Redesigning a nanobody against a Streptomycetaceae protein-tyrosine-phosphatase

The target, a protein-tyrosine-phosphatase from Streptomycetaceae: MFRHPKRHRILVVCLGNHNRSPLAAAVLAHTGGEKVEVRSAGLRERHVGGPAHSNAIRAAEDAGYDIRDHRAVKVNHRMLDWADAVLAMDHAVLAELRTMADGTPAAGKLDLYVSGEDVPDPWESDYAAYQVCVDTIQAGAVRHLPDLEN

The starting nanobody, numbered sequentially along its chain: QVKLEESGGGSVQAGGSLRLSCAASGHTSIRFIMGWFRQVPGKEREGVARINNGDGGTWYADSVRDRFTISQDNAKNTVYLQMNSLKLEDTAIYYCTLLLVDLERDGKVTYVWGQGTQVTVSS

The predicted pose of the binder on its target:
Amino acid sequence: MFRHPKRHRILVVCLGNHNRSPLAAAVLAHTGGEKVEVRSAGLRERHVGGPAHSNAIRAAEDAGYDIRDHRAVKVNHRMLDWADAVLAMDHAVLAELRTMADGTPAAGKLDLYVSGEDVPDPWESDYAAYQVCVDTIQAGAVRHLPDLEN
Amino acid sequence: QVKLEESGGGSVQAGGSLRLSCAASGHTSIRFIMGWFRQVPGKEREGVARINNGDGGTWYADSVRDRFTISQDNAKNTVYLQMNSLKLEDTAIYYCTLLLVDLERDGKVTYVWGQGTQVTVSS
Repeated sequence: MFRHPKRHRILVVCLGNHNRSPLAAAVLAHTGGEKVEVRSAGLRERHVGGPAHSNAIRAAEDAGYDIRDHRAVKVNHRMLDWADAVLAMDHAVLAELRTMADGTPAAGKLDLYVSGEDVPDPWESDYAAYQVCVDTIQAGAVRHLPDLEN
Repeated sequence: QVKLEESGGGSVQAGGSLRLSCAASGHTSIRFIMGWFRQVPGKEREGVARINNGDGGTWYADSVRDRFTISQDNAKNTVYLQMNSLKLEDTAIYYCTLLLVDLERDGKVTYVWGQGTQVTVSS
């Protein structure tokens, strides 16, 4: 048996890698299956090494995803180099990634997760905000997975 | 200008039934998800039920599973929530929701909330 074909590598980035990007990574990995390899990261160190927010874990579980083993990491240039596509959860994150990637090949990899819009940050909001976040992430996933039929 | 019109709320004794309706208008998307959230007094909002028009898939909160049924009328862009065996703790404002996905317009996602309808369950 020979090596597997190279999978499409997706890096999803939010501010803290605590709420939105772990959810998006789980959704993309589930939807893309063996065709993708998905990782997530954050711009800030605040949550590094910690799990996703308890409401994010709960909302993921309710939707059929398991992110309990997630541990937050801060984005770096090796991660940008690893990825084929880098998806920012909102415009502010995208702007910082553009600054970080300026003058490198990674600058050509950057996109918003939801076309033209922010995925709202449910931080310090109620559980319903996390459920809306998961719904939005699921709706936005299809356009990043080019081999999907429909 | 997407619009949601909710109806069917009201008062009922515990053990009774109510049927909520929500009609969506002002959109032409062929892919959307409709559903219901509720807010029980003194508690956070929570999702109740959702239905995907594309694959017909449904989702229910554990607290309402087997008592509530979500359904849709294909011709009218209307969803229904049949609420059976109602309990005192089901007393809440129920909000219809609509999530639109426009794959032909850059995958734009729009999330719309209704104004809410009161359901009151008494003993």

Every structure and outcome here was computed rather than measured, with designs compared by their predicted interfaces.

1. We began with G107Y, in the nanobody's CDR3, where the glycine had no lasting contact with the target. The variant scored above the starting design and became the running best. Tyr107 lay against the target's helical Val142 and Arg143, and its neighbour Asp106 gained a salt bridge to that arginine, although the binder's Glu44 lost one to target Arg58. The ring probably helped by covering surface that glycine had left bare.

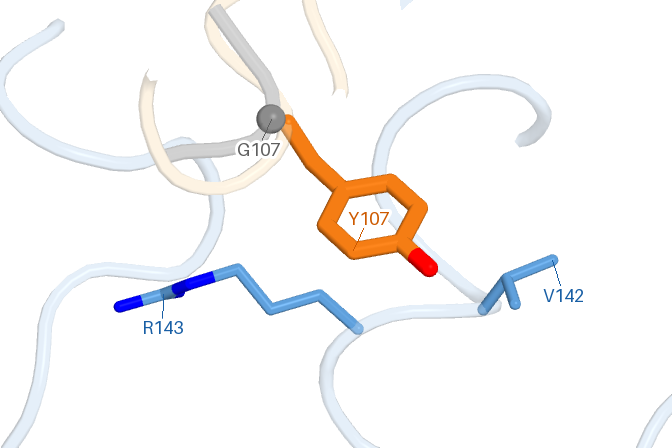
G107Y beside target Val142 and Arg143, with the old side chain gray, the new one orange and target residues blue. Here and below, any dashes link polar atoms that lie close in one sampled model; a bond that most other predictions lack is treated as absent in the text.

2. Next came Y107R with Y111F, both in CDR3. Tyr107 had covered target Val142 and Arg143, while Tyr111 had touched target Val132 and Asp135 and hydrogen-bonded to the latter. This pair scored far below the running best, and no reliable pose emerged. Arginine may have been repelled by Arg143, and phenylalanine lacks the hydroxyl for that hydrogen bond; either could have been responsible.

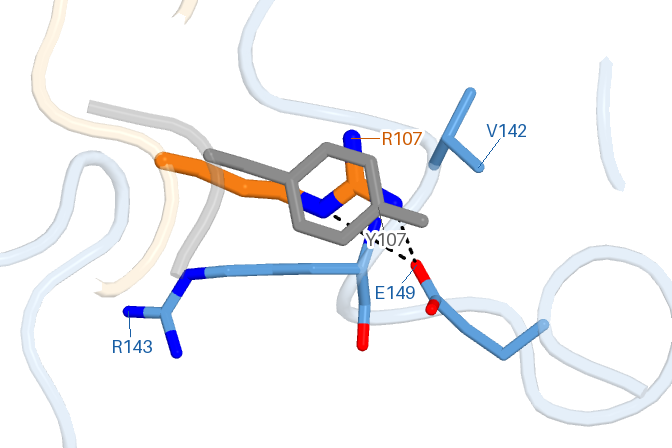
Y107R with target Val142, Arg143 and Glu149.

3. V101I and V109P changed two CDR3 valines. Both had rested on the target's Ala139, and Val109 also reached target Val114. The result was far below the running best, without a trustworthy placement. Proline restricts the backbone and removes its hydrogen-bond donor, so it may have distorted the loop, though the larger isoleucine could not be cleared.

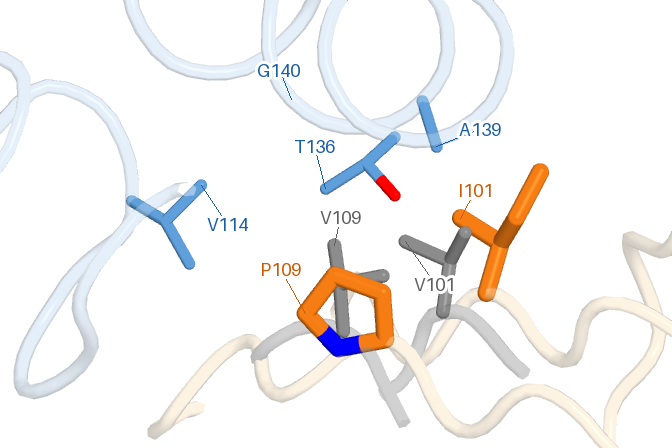
V109P and V101I near target Val114, Thr136, Ala139 and Gly140.

4. L99F was paired with R105A, again in CDR3. Leu99 had sat against target Asp135 and Ala139, whereas Arg105 had only grazed target Ser115. The variant fell far below the running best, and its position on the target was uncertain. I would suspect that a rigid ring crowded the helix where leucine had fitted, but the swaps were not separated.

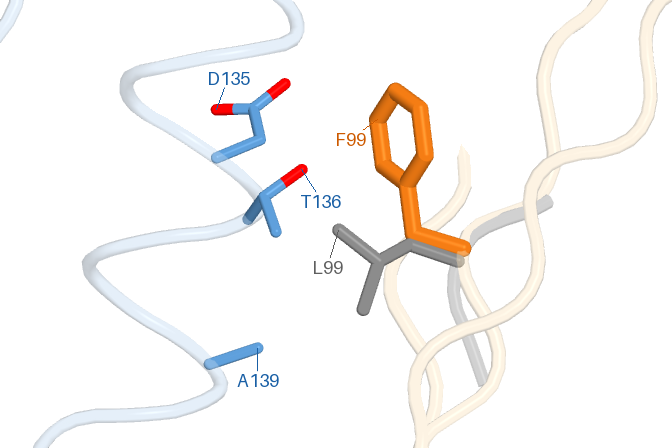
L99F with target Asp135, Thr136 and Ala139.

5. V109I added one carbon to the CDR3 valine that touched target Val114 and Ala139. It scored above the running best and was carried forward. Ile109 kept both partners and reached target Thr136 too, while the binder's Val101 left Ala139 and Asp106 stopped pressing against Arg143. The longer side chain probably filled the largely nonpolar space between the target's loop and helix more completely.

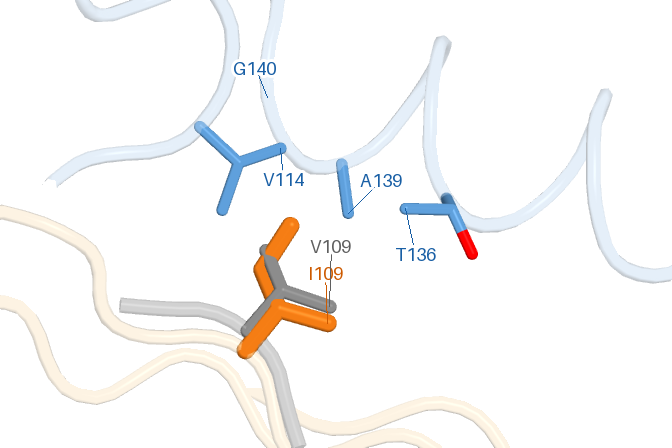
V109I among target Val114, Thr136, Ala139 and Gly140.

6. We then came to K108N with I109T. In CDR3, Lys108 had just brushed target Glu117, and Ile109 had nestled among target Val114, Thr136 and Ala139. Together the swaps scored far below the running best, leaving no dependable pose. Threonine is smaller and more polar than isoleucine and plausibly suited that patch poorly, but losing a positive charge near Glu117 may also have mattered.

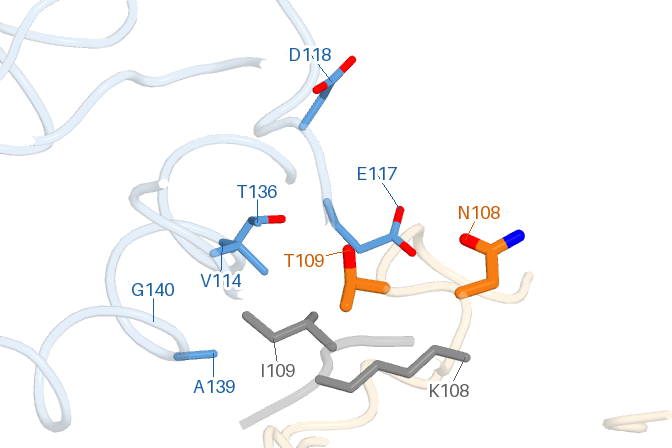
I109T and K108N near target Val114, Glu117, Thr136 and Ala139.

7. D106H and Y107V altered adjacent CDR3 residues. Asp106 had formed a hydrogen bond with target Ser115 and a salt bridge with target Arg143, and Tyr107 had covered Val142 and Arg143. The variant scored about level with the running best, which stayed in place. His106 hardly reached Ser115, but Val107 settled against both Ser115 and Arg143. Apparently neither the salt bridge nor the ring was indispensable, perhaps because valine's packing compensated.

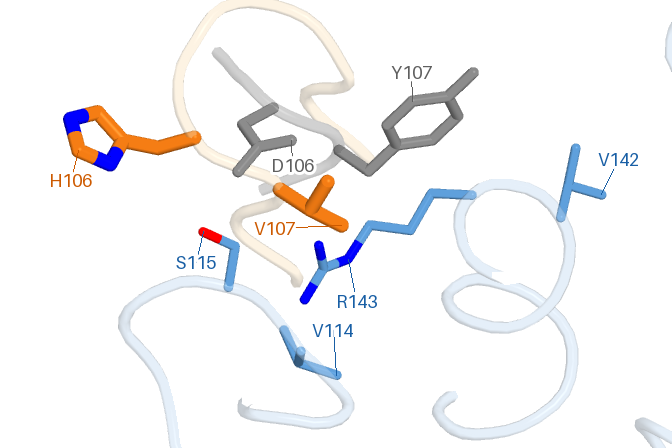
Y107V and D106H with target Val114, Ser115, Val142 and Arg143.

8. I33F in CDR1 came with R105E in CDR3. Neither old residue had a persistent target contact at this stage. Scoring above the running best, the variant took its place with both swaps. Phe33 lay on target Asp135 and Gln138, and neighbouring Phe32 now met Gln138 and Ala139, while framework Glu44 lost hold of target Tyr127. Glu105 made no stable contact. Aromatic cover of the helix seemed the likelier benefit, although the charge reversal could have contributed.

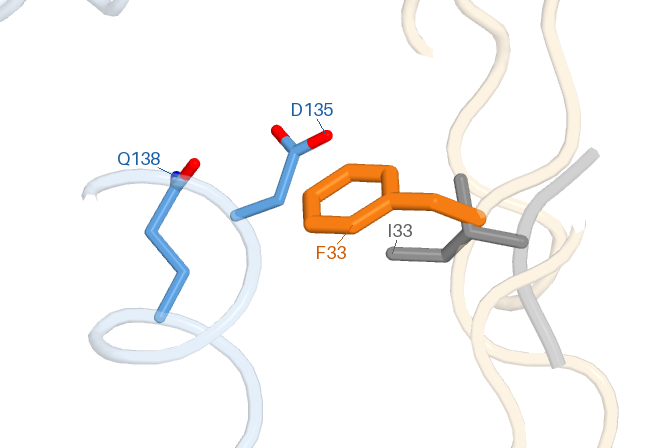
I33F beside target Asp135 and Gln138.

9. R50H replaced the CDR2 arginine that formed a salt bridge with the target's Asp135. On its own, this swap put the design far below the running best, and the complex could not be modelled with confidence. Histidine is shorter and mostly uncharged at neutral pH, so it probably could not give the aspartate the positive partner that arginine had.

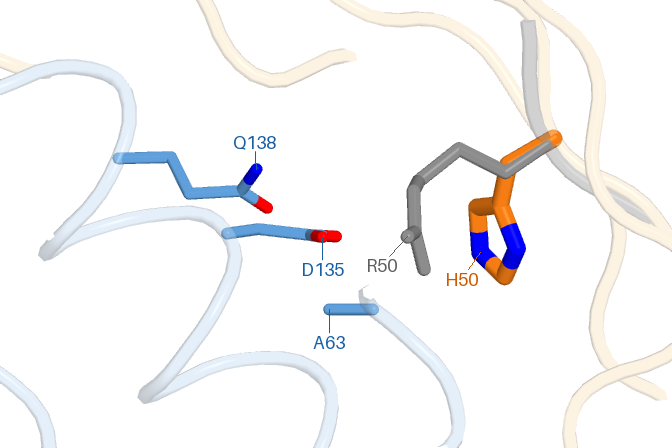
R50H, laid onto the earlier design's pose, with target Ala63, Asp135 and Gln138.

10. T28S removed a methyl group from a CDR1 residue with no regular target contact. The variant scored on a par with the running best and was not kept. Ser28 also stayed clear of the target, so this mild change presumably had little to act on.

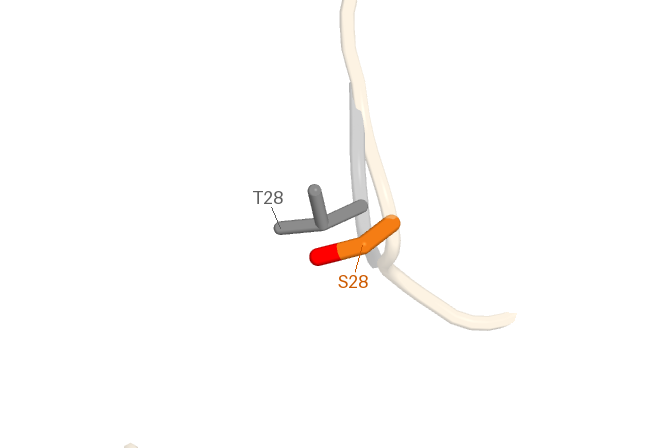
T28S, with no target residue close enough to be drawn.

11. R50Y and I109L came together. CDR2's Arg50 had paired with target Asp135, and CDR3's Ile109 had touched target Val114, Thr136 and Ala139. The combination landed far below the running best, with no convincing pose. Leucine keeps isoleucine's size and nonpolar character, whereas tyrosine gives up the charge. Given R50H, the missing salt bridge was the stronger suspect.

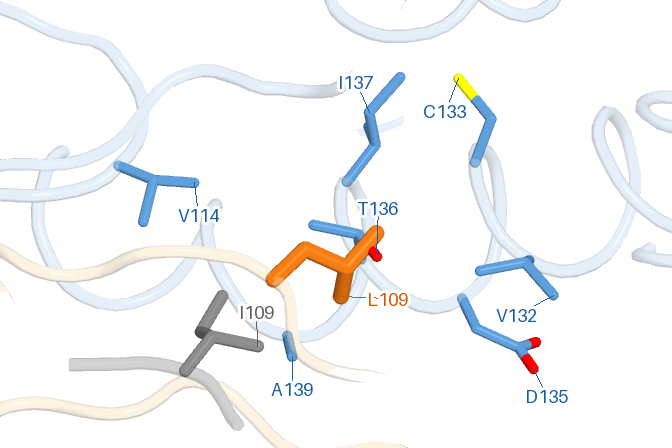
I109L, laid onto the earlier design's pose, near target Val114, Val132, Thr136 and Ala139.

12. I109D was combined with Y111F in CDR3. Ile109 had occupied the patch at target Val114, Thr136 and Ala139, and Tyr111 had lain on Val132 and Asp135, hydrogen-bonding to the aspartate. This variant scored far below the running best and could not be placed reliably. Burying a carboxylate against nonpolar surface is costly, and the tyrosine hydroxyl was gone too, so either swap might have been enough.

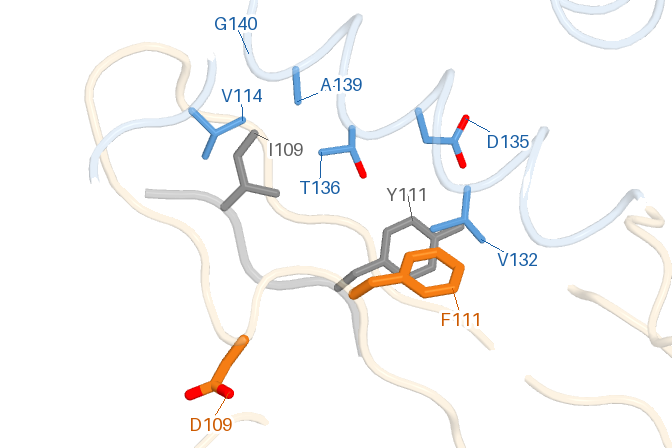
I109D and Y111F, laid onto the earlier design's pose, near target Val114, Val132, Asp135 and Ala139.

13. N53L and G54L put two leucines into CDR2, at positions that had no sustained contact with the target. The pair scored above the running best, and both were carried forward. Neither leucine engaged the target. In fact, the binder's Gly47 and Trp59 lost hydrogen bonds to target Gln131 and Asp62 respectively, and Tyr111 no longer lay against Asp135, though it kept its hydrogen bond. The contacts did not explain this gain.

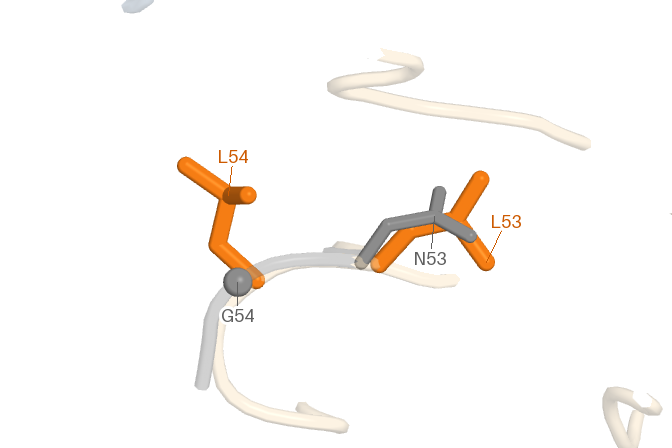
N53L and G54L, with no target residue near enough to be drawn.

14. Y111G removed the CDR3 side chain that rested on target Val132 and hydrogen-bonded to target Asp135. The design dropped far below the running best. Gly111 held no contact, and the return of the binder's Val101 to target Ala139 did not make up for it. This single swap showed that the tyrosine mattered to the prediction, probably through its packing and hydrogen bond, although glycine may also have loosened the loop.

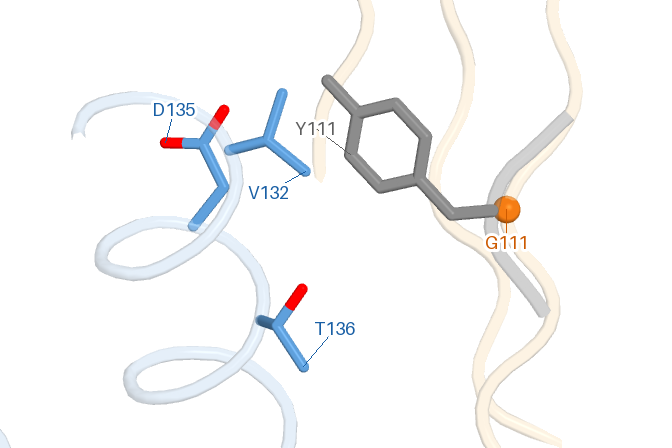
Y111G with target Val132, Asp135 and Thr136.

15. W59Q exchanged the CDR2 tryptophan that leaned on the target's Asp62. It scored much the same as the running best, so tryptophan stayed. Gln59 hydrogen-bonded to the backbone of Asp62. Elsewhere in the binder, Gly47 regained its bond to Gln131, and Tyr111 lay against Asp135 again as Arg50 stopped doing so. A polar contact seemed to serve here about as well as a large ring.

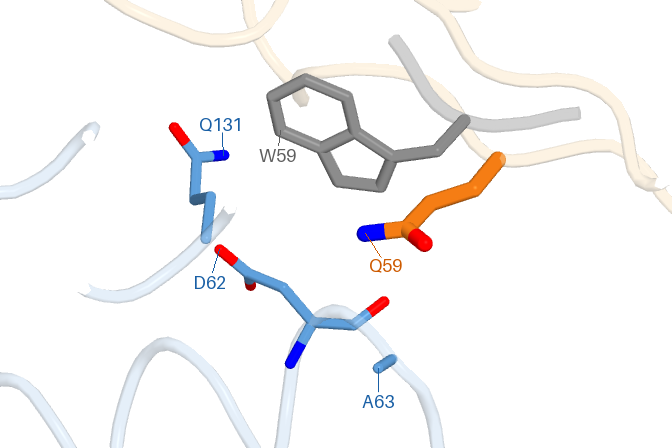
W59Q near target Asp62, Ala63 and Gln131.

16. E105L replaced a CDR3 glutamate that only skimmed target Ser115. The variant scored neither clearly above nor below the running best and was set aside. Leu105 skimmed the same serine, which suggested that this position lay too far out for a negative charge to count for much.

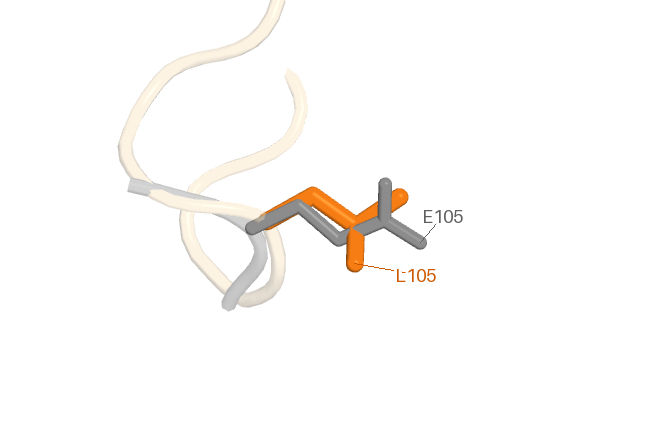
E105L, with no target residue close enough to be drawn.

17. I109F came with Y111M. These CDR3 positions had covered target Val114, Thr136 and Ala139 through the isoleucine, and Val132 and Asp135 through the tyrosine. The outcome was far below the running best, with no credible pose. Phenylalanine may have been too bulky for the space, and methionine could not reproduce the tyrosine's hydrogen bond. Their shares could not be told apart.

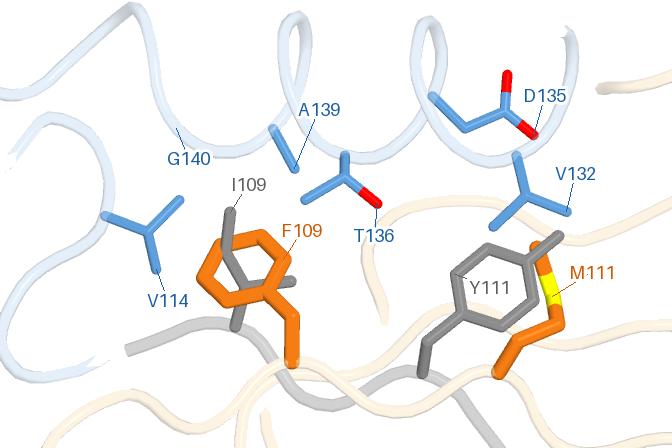
I109F and Y111M near target Val114, Val132, Asp135 and Ala139.

18. E105D and I109L were both conservative CDR3 swaps. Glu105 had scarcely met target Ser115, while Ile109 had fitted against target Val114, Thr136 and Ala139. The variant scored about even with the running best, which was retained. Asp105 had no consistent contact, Leu109 kept all three partners, and framework Gly47 recovered its hydrogen bond to target Gln131. Leucine therefore appeared acceptable, pointing further to R50Y as the problem in variant 11.

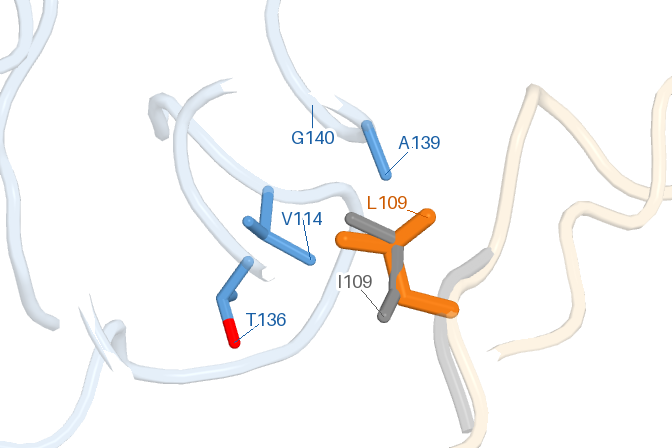
I109L among target Val114, Thr136, Ala139 and Gly140.

The overall best was variant 13, carrying I33F, N53L, G54L, R105E, G107Y and V109I. It scored far above the starting design, and its interface was predicted with confidence.

Its sequence: QVKLEESGGGSVQAGGSLRLSCAASGHTSIRFFMGWFRQVPGKEREGVARINLLDGGTWYADSVRDRFTISQDNAKNTVYLQMNSLKLEDTAIYYCTLLLVDLEEDYKITYVWGQGTQVTVSS

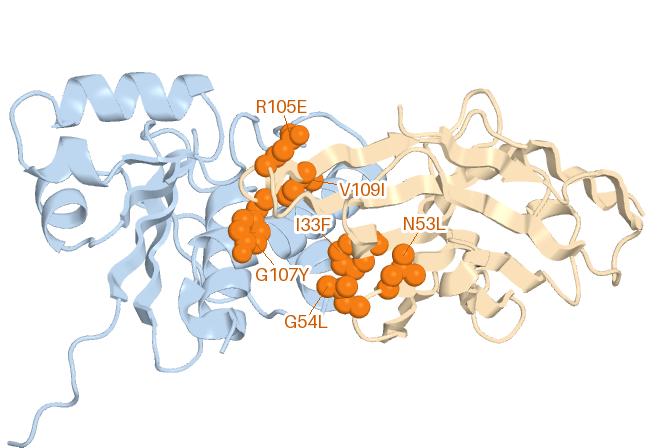
The whole final complex, with the target pale blue, the binder pale orange and side chains that differ from the start as orange spheres.

So what did this target want from a binder? Above all, the predictions favored partners for its helical Asp135: a long, positive arginine at binder position 50, and a tyrosine at 111 that could hydrogen-bond to it while covering Val132. They also favored a medium-sized aliphatic residue at 109, against target Val114, Thr136 and Ala139. Isoleucine improved on valine there, and leucine appeared comparable to isoleucine.

Around that core, the favored design placed Leu99 and the rings of Phe32 and Phe33 along the target's Asp135 to Ala139 stretch. Position 107 benefited from a side chain packing on target Arg143, with tyrosine beating glycine and valine tolerated alongside His106. In the framework, Phe37 lay on target Ala128, Gln131 and Val132, and Arg45 formed a salt bridge with target Asp126, though neither was varied. Binder positions 28, 59 and 105 accepted some change, and the benefit of the leucine pair at 53 and 54 remained unexplained.

The predictions argued most clearly against giving up Arg50 or Tyr111. They also cautioned against proline, polar, charged or aromatic residues at 109, phenylalanine at 99 and arginine at 107, but each of those appeared only alongside another swap, so those warnings were less certain.